# Mutating a nanobody against a DUF1033 domain-containing protein

The target, a DUF1033 domain-containing protein from Granulicatella balaenopterae, is modelled with this sequence: MFQVKVMRGYSEPWWFFEDWQEDVINSQSYQGLATAKIAFNQLKEEYKVQFDHMKAKNNYCIAFWNDNDIEFCEECDDDVQIFTGILIVDQNNQLVIEKEVGEKSVKES

The starting binder is a 123-residue nanobody: QVQLQESGGGLVQAGGSLRLSCAASERTFKLYAVGWFRQAPGREREFLAQIFRVRSRAYYAESVKDRTTISRDNAKNTVYLEMNNLNADDTGIYFCAARVKPGPDPEEDFDYWGQGTQVTVSS

Predicted complex (target, then binder):
Amino acid sequence: MFQVKVMRGYSEPWWFFEDWQEDVINSQSYQGLATAKIAFNQLKEEYKVQFDHMKAKNNYCIAFWNDNDIEFCEECDDDVQIFTGILIVDQNNQLVIEKEVGEKSVKES
Amino acid sequence: QVQLQESGGGLVQAGGSLRLSCAASERTFKLYAVGWFRQAPGREREFLAQIFRVRSRAYYAESVKDRTTISRDNAKNTVYLEMNNLNADDTGIYFCAARVKPGPDPEEDFDYWGQGTQVTVSS
């Protein structure tokens, strides 16, 4: 059992803070990893069109953002960047990481 | 420019605890993510923990997360690192650092660094 999750918040999806699931805005379950990968890649291609910037931690943990998607943070006394993240987790909410050549970070801007 | 100053280092017995402070010259901590690092002689600098601007969310290196706490007090412009159950491998110089924009890796894009404080763990 695998889940493709969409996150939205003040940080990239790969930090897994103790309360990280509070940032999850969508979650879909799949019996097999192959079908979860297809759904993830479909979201990835859609989001590449919607967002100006993308950064990947690994194949199945990616952050997207637009420079103008910011929010005033009262506790920071400053504006903060909003990120949209997508990831695949297993039934224990552990990030799916494949041991493959070619995992790369993409340029931030 | 922000200036960071670590304090609280020194000699600690094995099994004991360390409590370090990182003070900023201004109210920079509400504007920055703040991390703690250490460097043992002959080794590369090691990430320990990072505290984020929003909701004081914390991220810990796996090797130390079970015995380490990072916290911040924005009113005092200070970030704290507590680490328990120390052993000889914890000996080194401990640095705090600050960054404006979080990156994908814990040790990337820290712009401002303190001078470091020595921690020595004895048997």
């Amino acid at each position: 059992m695998f889940q493709v999750k969409v996150m939205r918040g003040y940080s990239e999806p790969w930090w897994f803070f103790e309360d990280w699931q509070e940032d999850v805005i969508n979650s879909q379950s799949y019996q097999g990893l192959a079908t979860a990968k297809i759904a993830f890649n479909q979201l990835k291609e859609e989001y590449k069109v919607q967002f100006d910037h993308m950064k990947a931690k690994n194949n199945y943990c990616i952050a997207f953002w637009n420079d103008n998607d910011i929010e005033f943070c009262e506790e920071c006394d400053d504006d903060v960047q909003i990120f949209t993240g997508i990831l695949i987790v297993d039934q224990n909410n552990q990030l799916v990481i494949e041991k493959e050549v070619g995992e790369k970070s993409v340029k931030e801007s | 420019q922000v200036q960071l100053q670590e304090s609280g280092g020194g000699l600690v017995q094995a099994g004991g605890s360390l409590r370090l402070s990182c003070a900023a010259s201004e109210r920079t901590f509400k504007l920055y993510a703040v991390g703690w690092f250490r460097q043992a002689p002959g080794r590369e600098r090691e990430f320990l923990a990072q505290i984020f601007r929003v909701r004081s969310r914390a991220y810990y290196a796996e090797s130390v997360k079970d015995r380490t706490t990072i916290s911040r007090d924005n009113a005092k412009n200070t970030v704290y690192l507590e680490m328990n159950n120390l052993n000889a491998d914890d000996t080194g110089i401990y640095f705090c650092a600050a960054r404006v924009k979080p990156g994908p890796d814990p040790e990337e894009d820290f712009d401002y660094w303190g001078q470091g404080t020595q921690v020595t763990v004895s048997s």

The site combines aromatic loop residues (target Y10, W15 and F17) with two acidic stretches (target D19, E22 and D23, and target E75, D77 and D78). Target K55, K57 and F83 lie in strands. In the starting model, the nanobody's CDR2 loop meets the aromatic residues and both acidic stretches, CDR1 rests against target C76 and D78, and CDR3 reaches the lysines.

All structures and outcomes here are computed, with no affinity measurement to support them. Numbering is sequential along each chain and follows no antibody scheme. Residues belong to the binder unless marked as the target's.

1. F29S, in CDR1, comes out ahead of the starting design in the prediction. F29 has no stable contact, whereas the serine lies against target C76. K30 trades packing on target C76 for a hydrogen bond to the backbone of target D77, and L31 leaves target D78. Y32 gains a hydrogen bond to target E12, and Q50 meets target W15. These scattered changes suggest that the smaller side chain lets the binder settle differently. The variant becomes the working design.

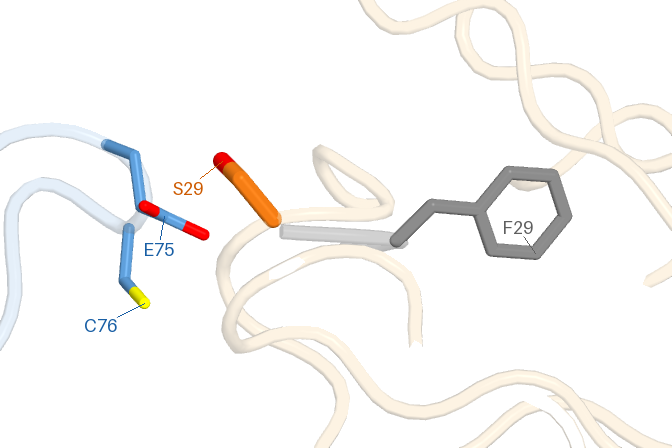
F29S near target E75 and C76, with the old binder laid onto the new pose, the old side chain gray, the new one orange and target residues blue. Each close-up shows one of several predicted models, with close polar atoms joined by dashes; some don't hold up in repeat predictions, and the text doesn't count them.

2. K30R in CDR1, with V54E and S56G in CDR2, scores above the working design. R30 keeps the bond to the backbone of target D77 and adds a salt bridge to its side chain, a plausible but unisolated source of the gain. E54 still packs against target Y10, although its charge sits near target D23, and G56 gives up a marginal contact with target E75. R53 gains target V80, while R57 loses its hydrogen bond to the backbone of target D19. All three mutations are kept.

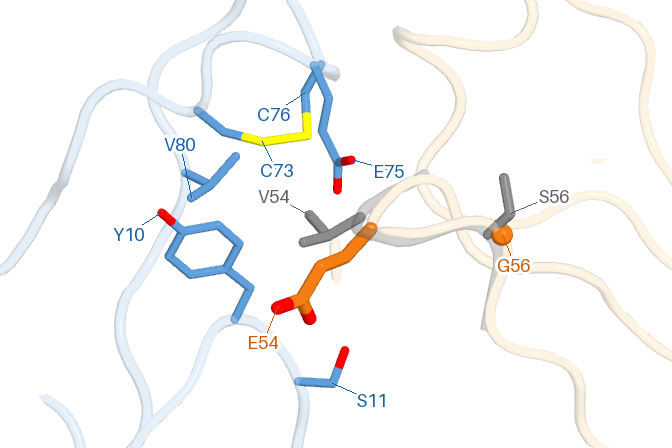
V54E and S56G with target Y10, C73, E75 and V80.

3. F52L in CDR2, with P102T and G103Y in CDR3, falls far behind in the prediction and is dropped. Beforehand, F52 packs against target W15 and F17, P102 rests on target F83, and G103 grazes target E12 and W15. The variant cannot be placed reliably, so its contacts are unknown. Lost aromatic packing may contribute, but the three effects cannot be separated.

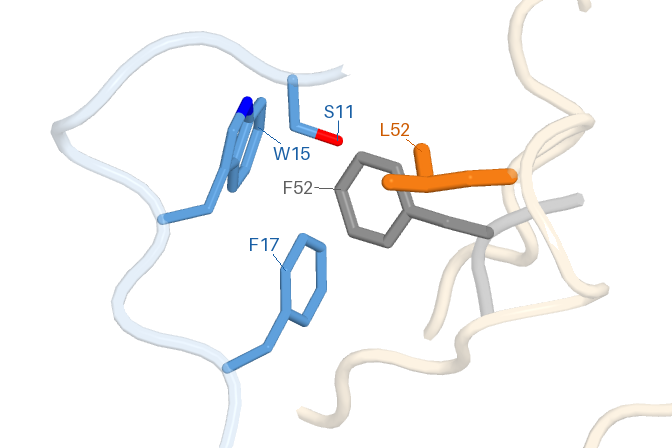
F52L with target S11, W15 and F17.

4. The combination of S29P, R57M and Y59D is predicted to be very harmful and is discarded. S29 makes only light contact, but R57 lies on target F17 and forms salt bridges with target D19 and D23, while Y59 packs against target W15. No dependable pose emerges for the variant. Removing a positive charge and adding a negative one probably suits this acidic surface poorly, and proline may also constrain CDR1.

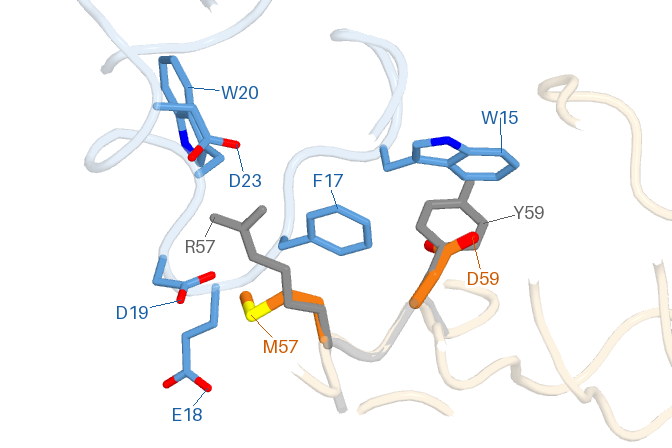
R57M and Y59D, laid onto the earlier design's pose, with target W15, F17, D19 and D23.

5. E54V, a lone reversion, scores about level with the working design. Valine keeps the packing on target Y10 and removes the like charge near target D23, and R53 gains packing on target D78. The charge at position 54 thus seems to matter little, which points to K30R or S56G for the gain in round 2. E54 stays.

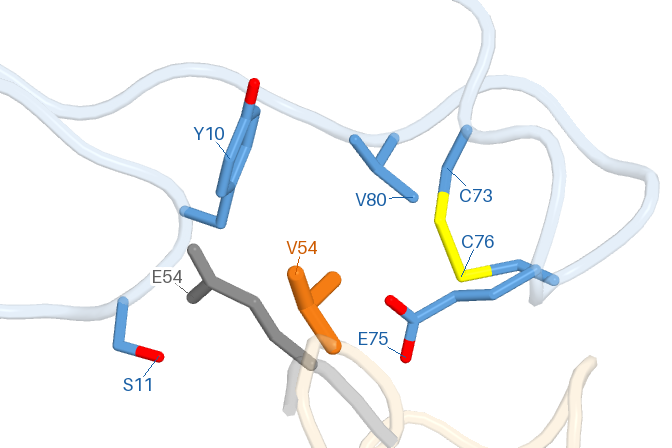
E54V with target Y10, C73, E75 and V80.

6. With R30Y, Y59F and E107L, the design comes out behind in the prediction. Y30 packs against target D78 but gives up both the salt bridge and the hydrogen bond to target D77. In CDR3, L107 loses a salt bridge to target K57. F59 preserves the contact with target W15, so the lost charge pairs are the likelier cause, despite a new one between R72 and target E75. None of the mutations is kept.

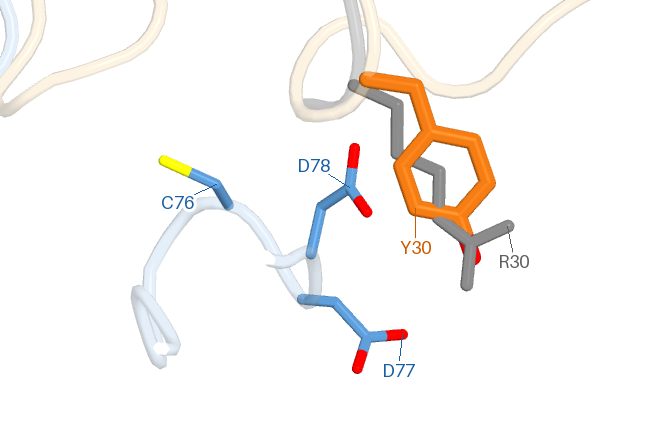
R30Y with target C76, D77 and D78.

7. S29Y, E54F and R57Q together score far below the working design and are set aside. Both new rings find partners, Y29 on target C76 and D77, and F54 on target Y10 and C73. Q57 retains target F17 and hydrogen-bonds to target D19, but the arginine's salt bridges disappear, as does the one from R55 to target D23. Added packing apparently fails to replace charge pairing, though the bulky rings may carry their own cost.

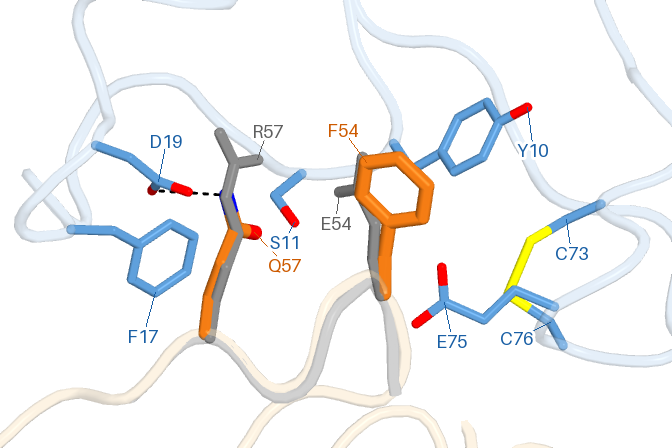
R57Q and E54F with target Y10, F17, D19 and C73.

8. R55F and R57E, both in CDR2, put the design far behind in the prediction. In the working design, which stands, R55 pairs with target E22 and D23 and makes a backbone hydrogen bond to target E75, while R57 pairs with target D19 and D23. The variant's placement is too uncertain to interpret. A reasonable inference is that it loses attraction to this acidic cluster and gains repulsion through E57.

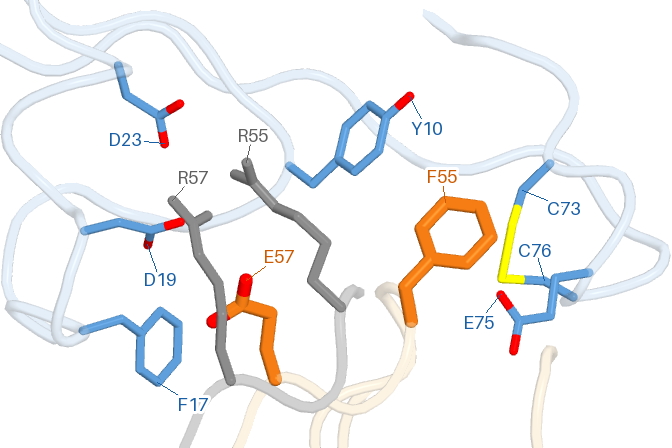
R55F and R57E with target F17, D19, D23 and E75.

9. Replacing two CDR3 prolines, through P104G and P106W, is predicted to be helpful, and both mutations are carried forward. P104 skims target W14, K55 and W65, and G104 is similarly peripheral, near target K55 and K57. P106 packs against target W15, whereas W106 has no lasting partner. These contacts do not explain the gain, although a change in loop shape or flexibility might.

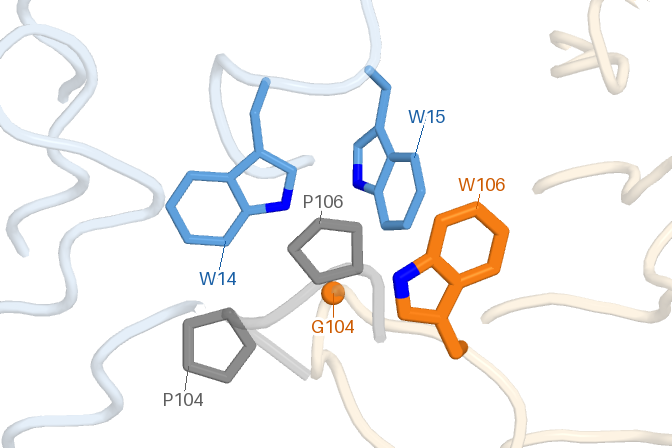
P104G and P106W near target W14 and W15, with the old binder laid onto the new pose.

10. V100L with P102I, in CDR3, scores below the new working design and is not retained. Neither residue at position 100 engages the target steadily. I102 keeps the proline's contact with target F83 and extends to target W65 and Q81. The contacts offer no reason for the decline, but they show that broader packing need not improve a prediction.

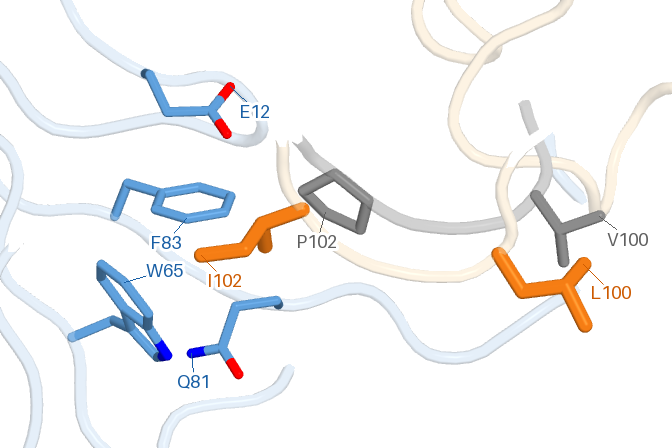
P102I and V100L with target E12, W65, Q81 and F83.

11. Pairing E54V with G104I is predicted to be harmful, and neither is kept. V54 packs against target Y10 and V80, while R53 exchanges target V80 for a hydrogen bond to the backbone of target D79. I104 presses on target W14, K55 and K57, where glycine makes little contact. Since E54V alone is neutral in round 5, G104I is the likelier cause, perhaps because a branched side chain restricts the loop.

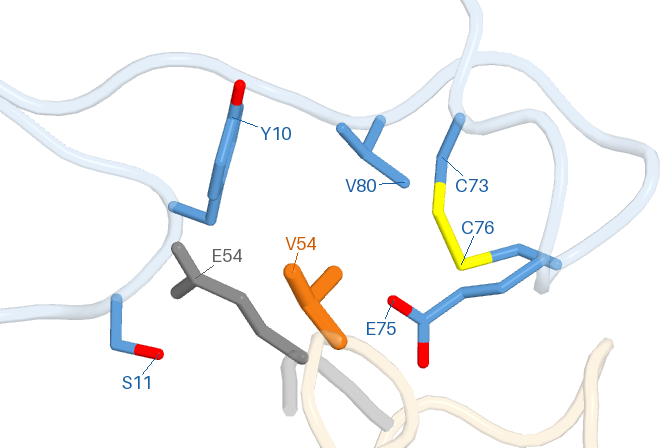
E54V with target Y10, S11, C76 and V80.

12. A58T in CDR2 and V100L in CDR3 are together predicted to be harmless, with no gain. Threonine, like alanine, only brushes target F17, and position 100 remains without a partner. Y32 gains a hydrogen bond to the backbone of target Y10, and R53 loses target V80. Both mutated positions appear peripheral, and the working design is unchanged.

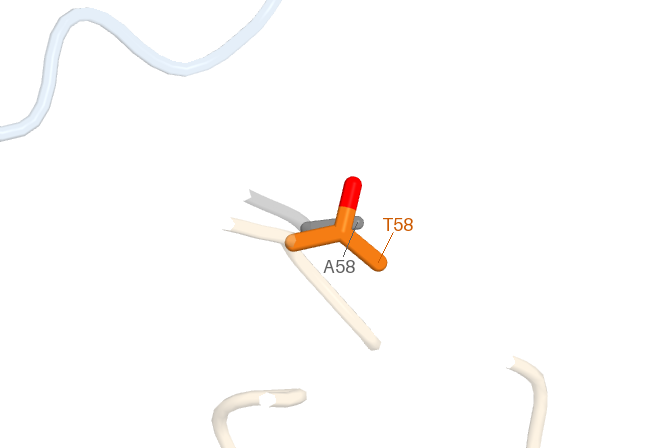
A58T, with no target residue close enough to be drawn.

13. G56L in CDR2 and D105N in CDR3 come out behind in the prediction and are dropped. Leucine adds nothing to glycine's faint contact with target E75. The uncharged N105 loses the salt bridge to target K57 and merely grazes target W15. That lost pair is the most direct explanation, although replacing a loop glycine could also introduce strain.

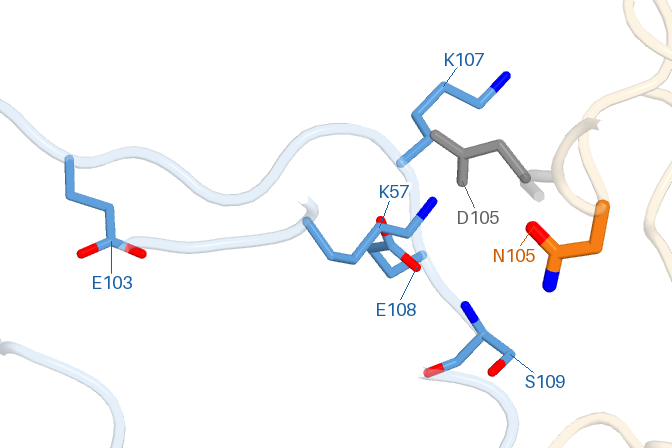
D105N with target K57, E103, K107, E108 and S109.

14. Y32P, A58T and P102I leave the prediction about where it stands and are not adopted. P32 loses the hydrogen bond to target E12, and T58 stays at the fringe of target F17. I102 packs against target Q81 as well as F83, and R99 gains target W15. Either the Y32 bond is dispensable or the other changes offset its loss.

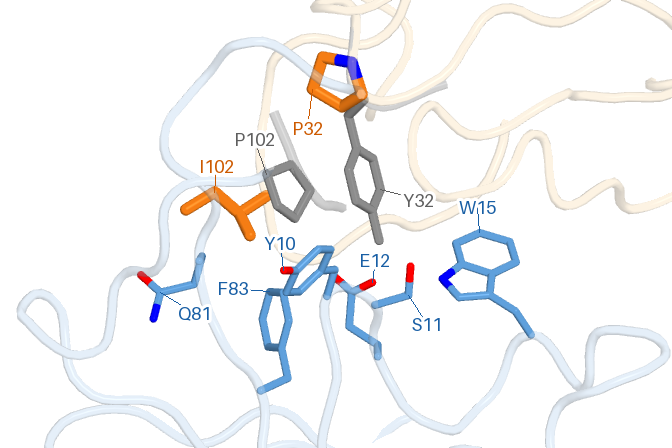
P102I and Y32P with target E12, W15, Q81 and F83.

15. R27E in CDR1 with G103I in CDR3 scores on a par with the working design, which is retained. R27 only just reaches target D77, and E27 places a like charge beside it. I103 exchanges glycine's backbone hydrogen bond to target E12 for packing on target E12, K55, W65 and F83. The mutations may each be tolerated, or packing may balance repulsion.

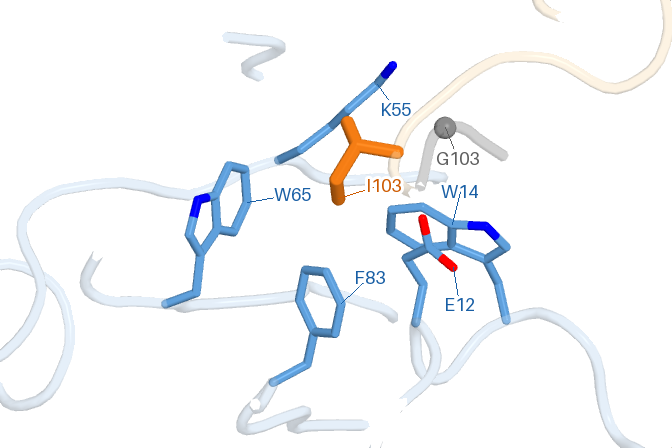
G103I with target E12, K55, W65 and F83.

16. K101G, P102I and E107P, all in CDR3, score below the working design and are discarded. Positions 101 and 107 have no stable target contact before or after. I102 adds target W65 to the contact with target F83, while G103 loses its backbone bond to target E12. Moving glycine and proline into new positions may reshape the loop, but no single mutation can be blamed.

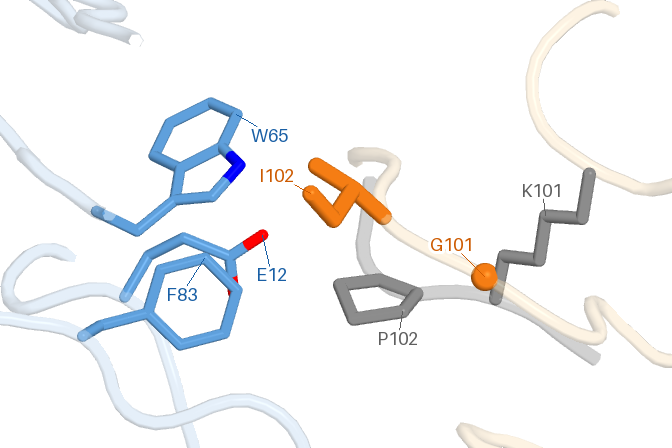
P102I and K101G with target E12, W65 and F83.

The best design overall is that of round 9, carrying F29S, K30R, V54E, S56G, P104G and P106W. It comes out far ahead of the start in the prediction, and its interface is modelled with moderate confidence.

Its sequence is: QVQLQESGGGLVQAGGSLRLSCAASERTSRLYAVGWFRQAPGREREFLAQIFRERGRAYYAESVKDRTTISRDNAKNTVYLEMNNLNADDTGIYFCAARVKPGGDWEEDFDYWGQGTQVTVSS

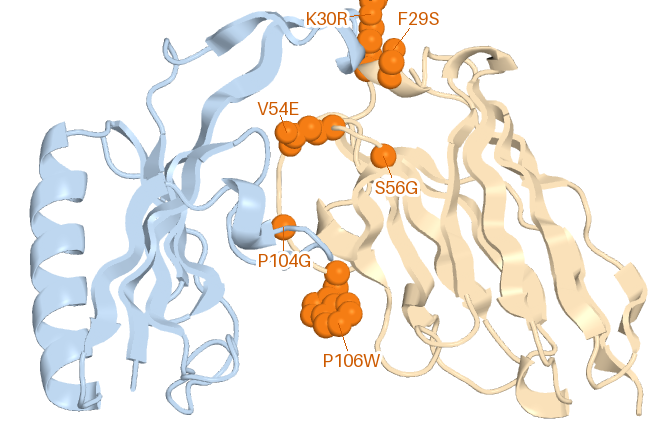
The whole final complex, with the target pale blue, the binder pale orange and side chains that differ from the start as orange spheres.

Against this target, the predictions favor arginines facing the acidic stretches: R55 and R57 at target D19, E22 and D23, R30 at target D77, and R53, which is never mutated, at target D78. Aromatic F52 and Y59 cover target W15, with F52 also on target F17. A small residue suits position 29, while position 54 accepts valine or glutamate against target Y10. In CDR3, the favored arrangement has P102 on target F83, acidic D105 opposite target K57, and G104 together with W106.

The predictions chiefly disfavor giving up charge pairs. Every variant that replaces R57 falls far behind, although each carries other mutations too. Extra hydrophobic bulk is also a poor guide, since variants with isoleucine at position 102, 103 or 104 touch more of the target, yet none scores above the working design.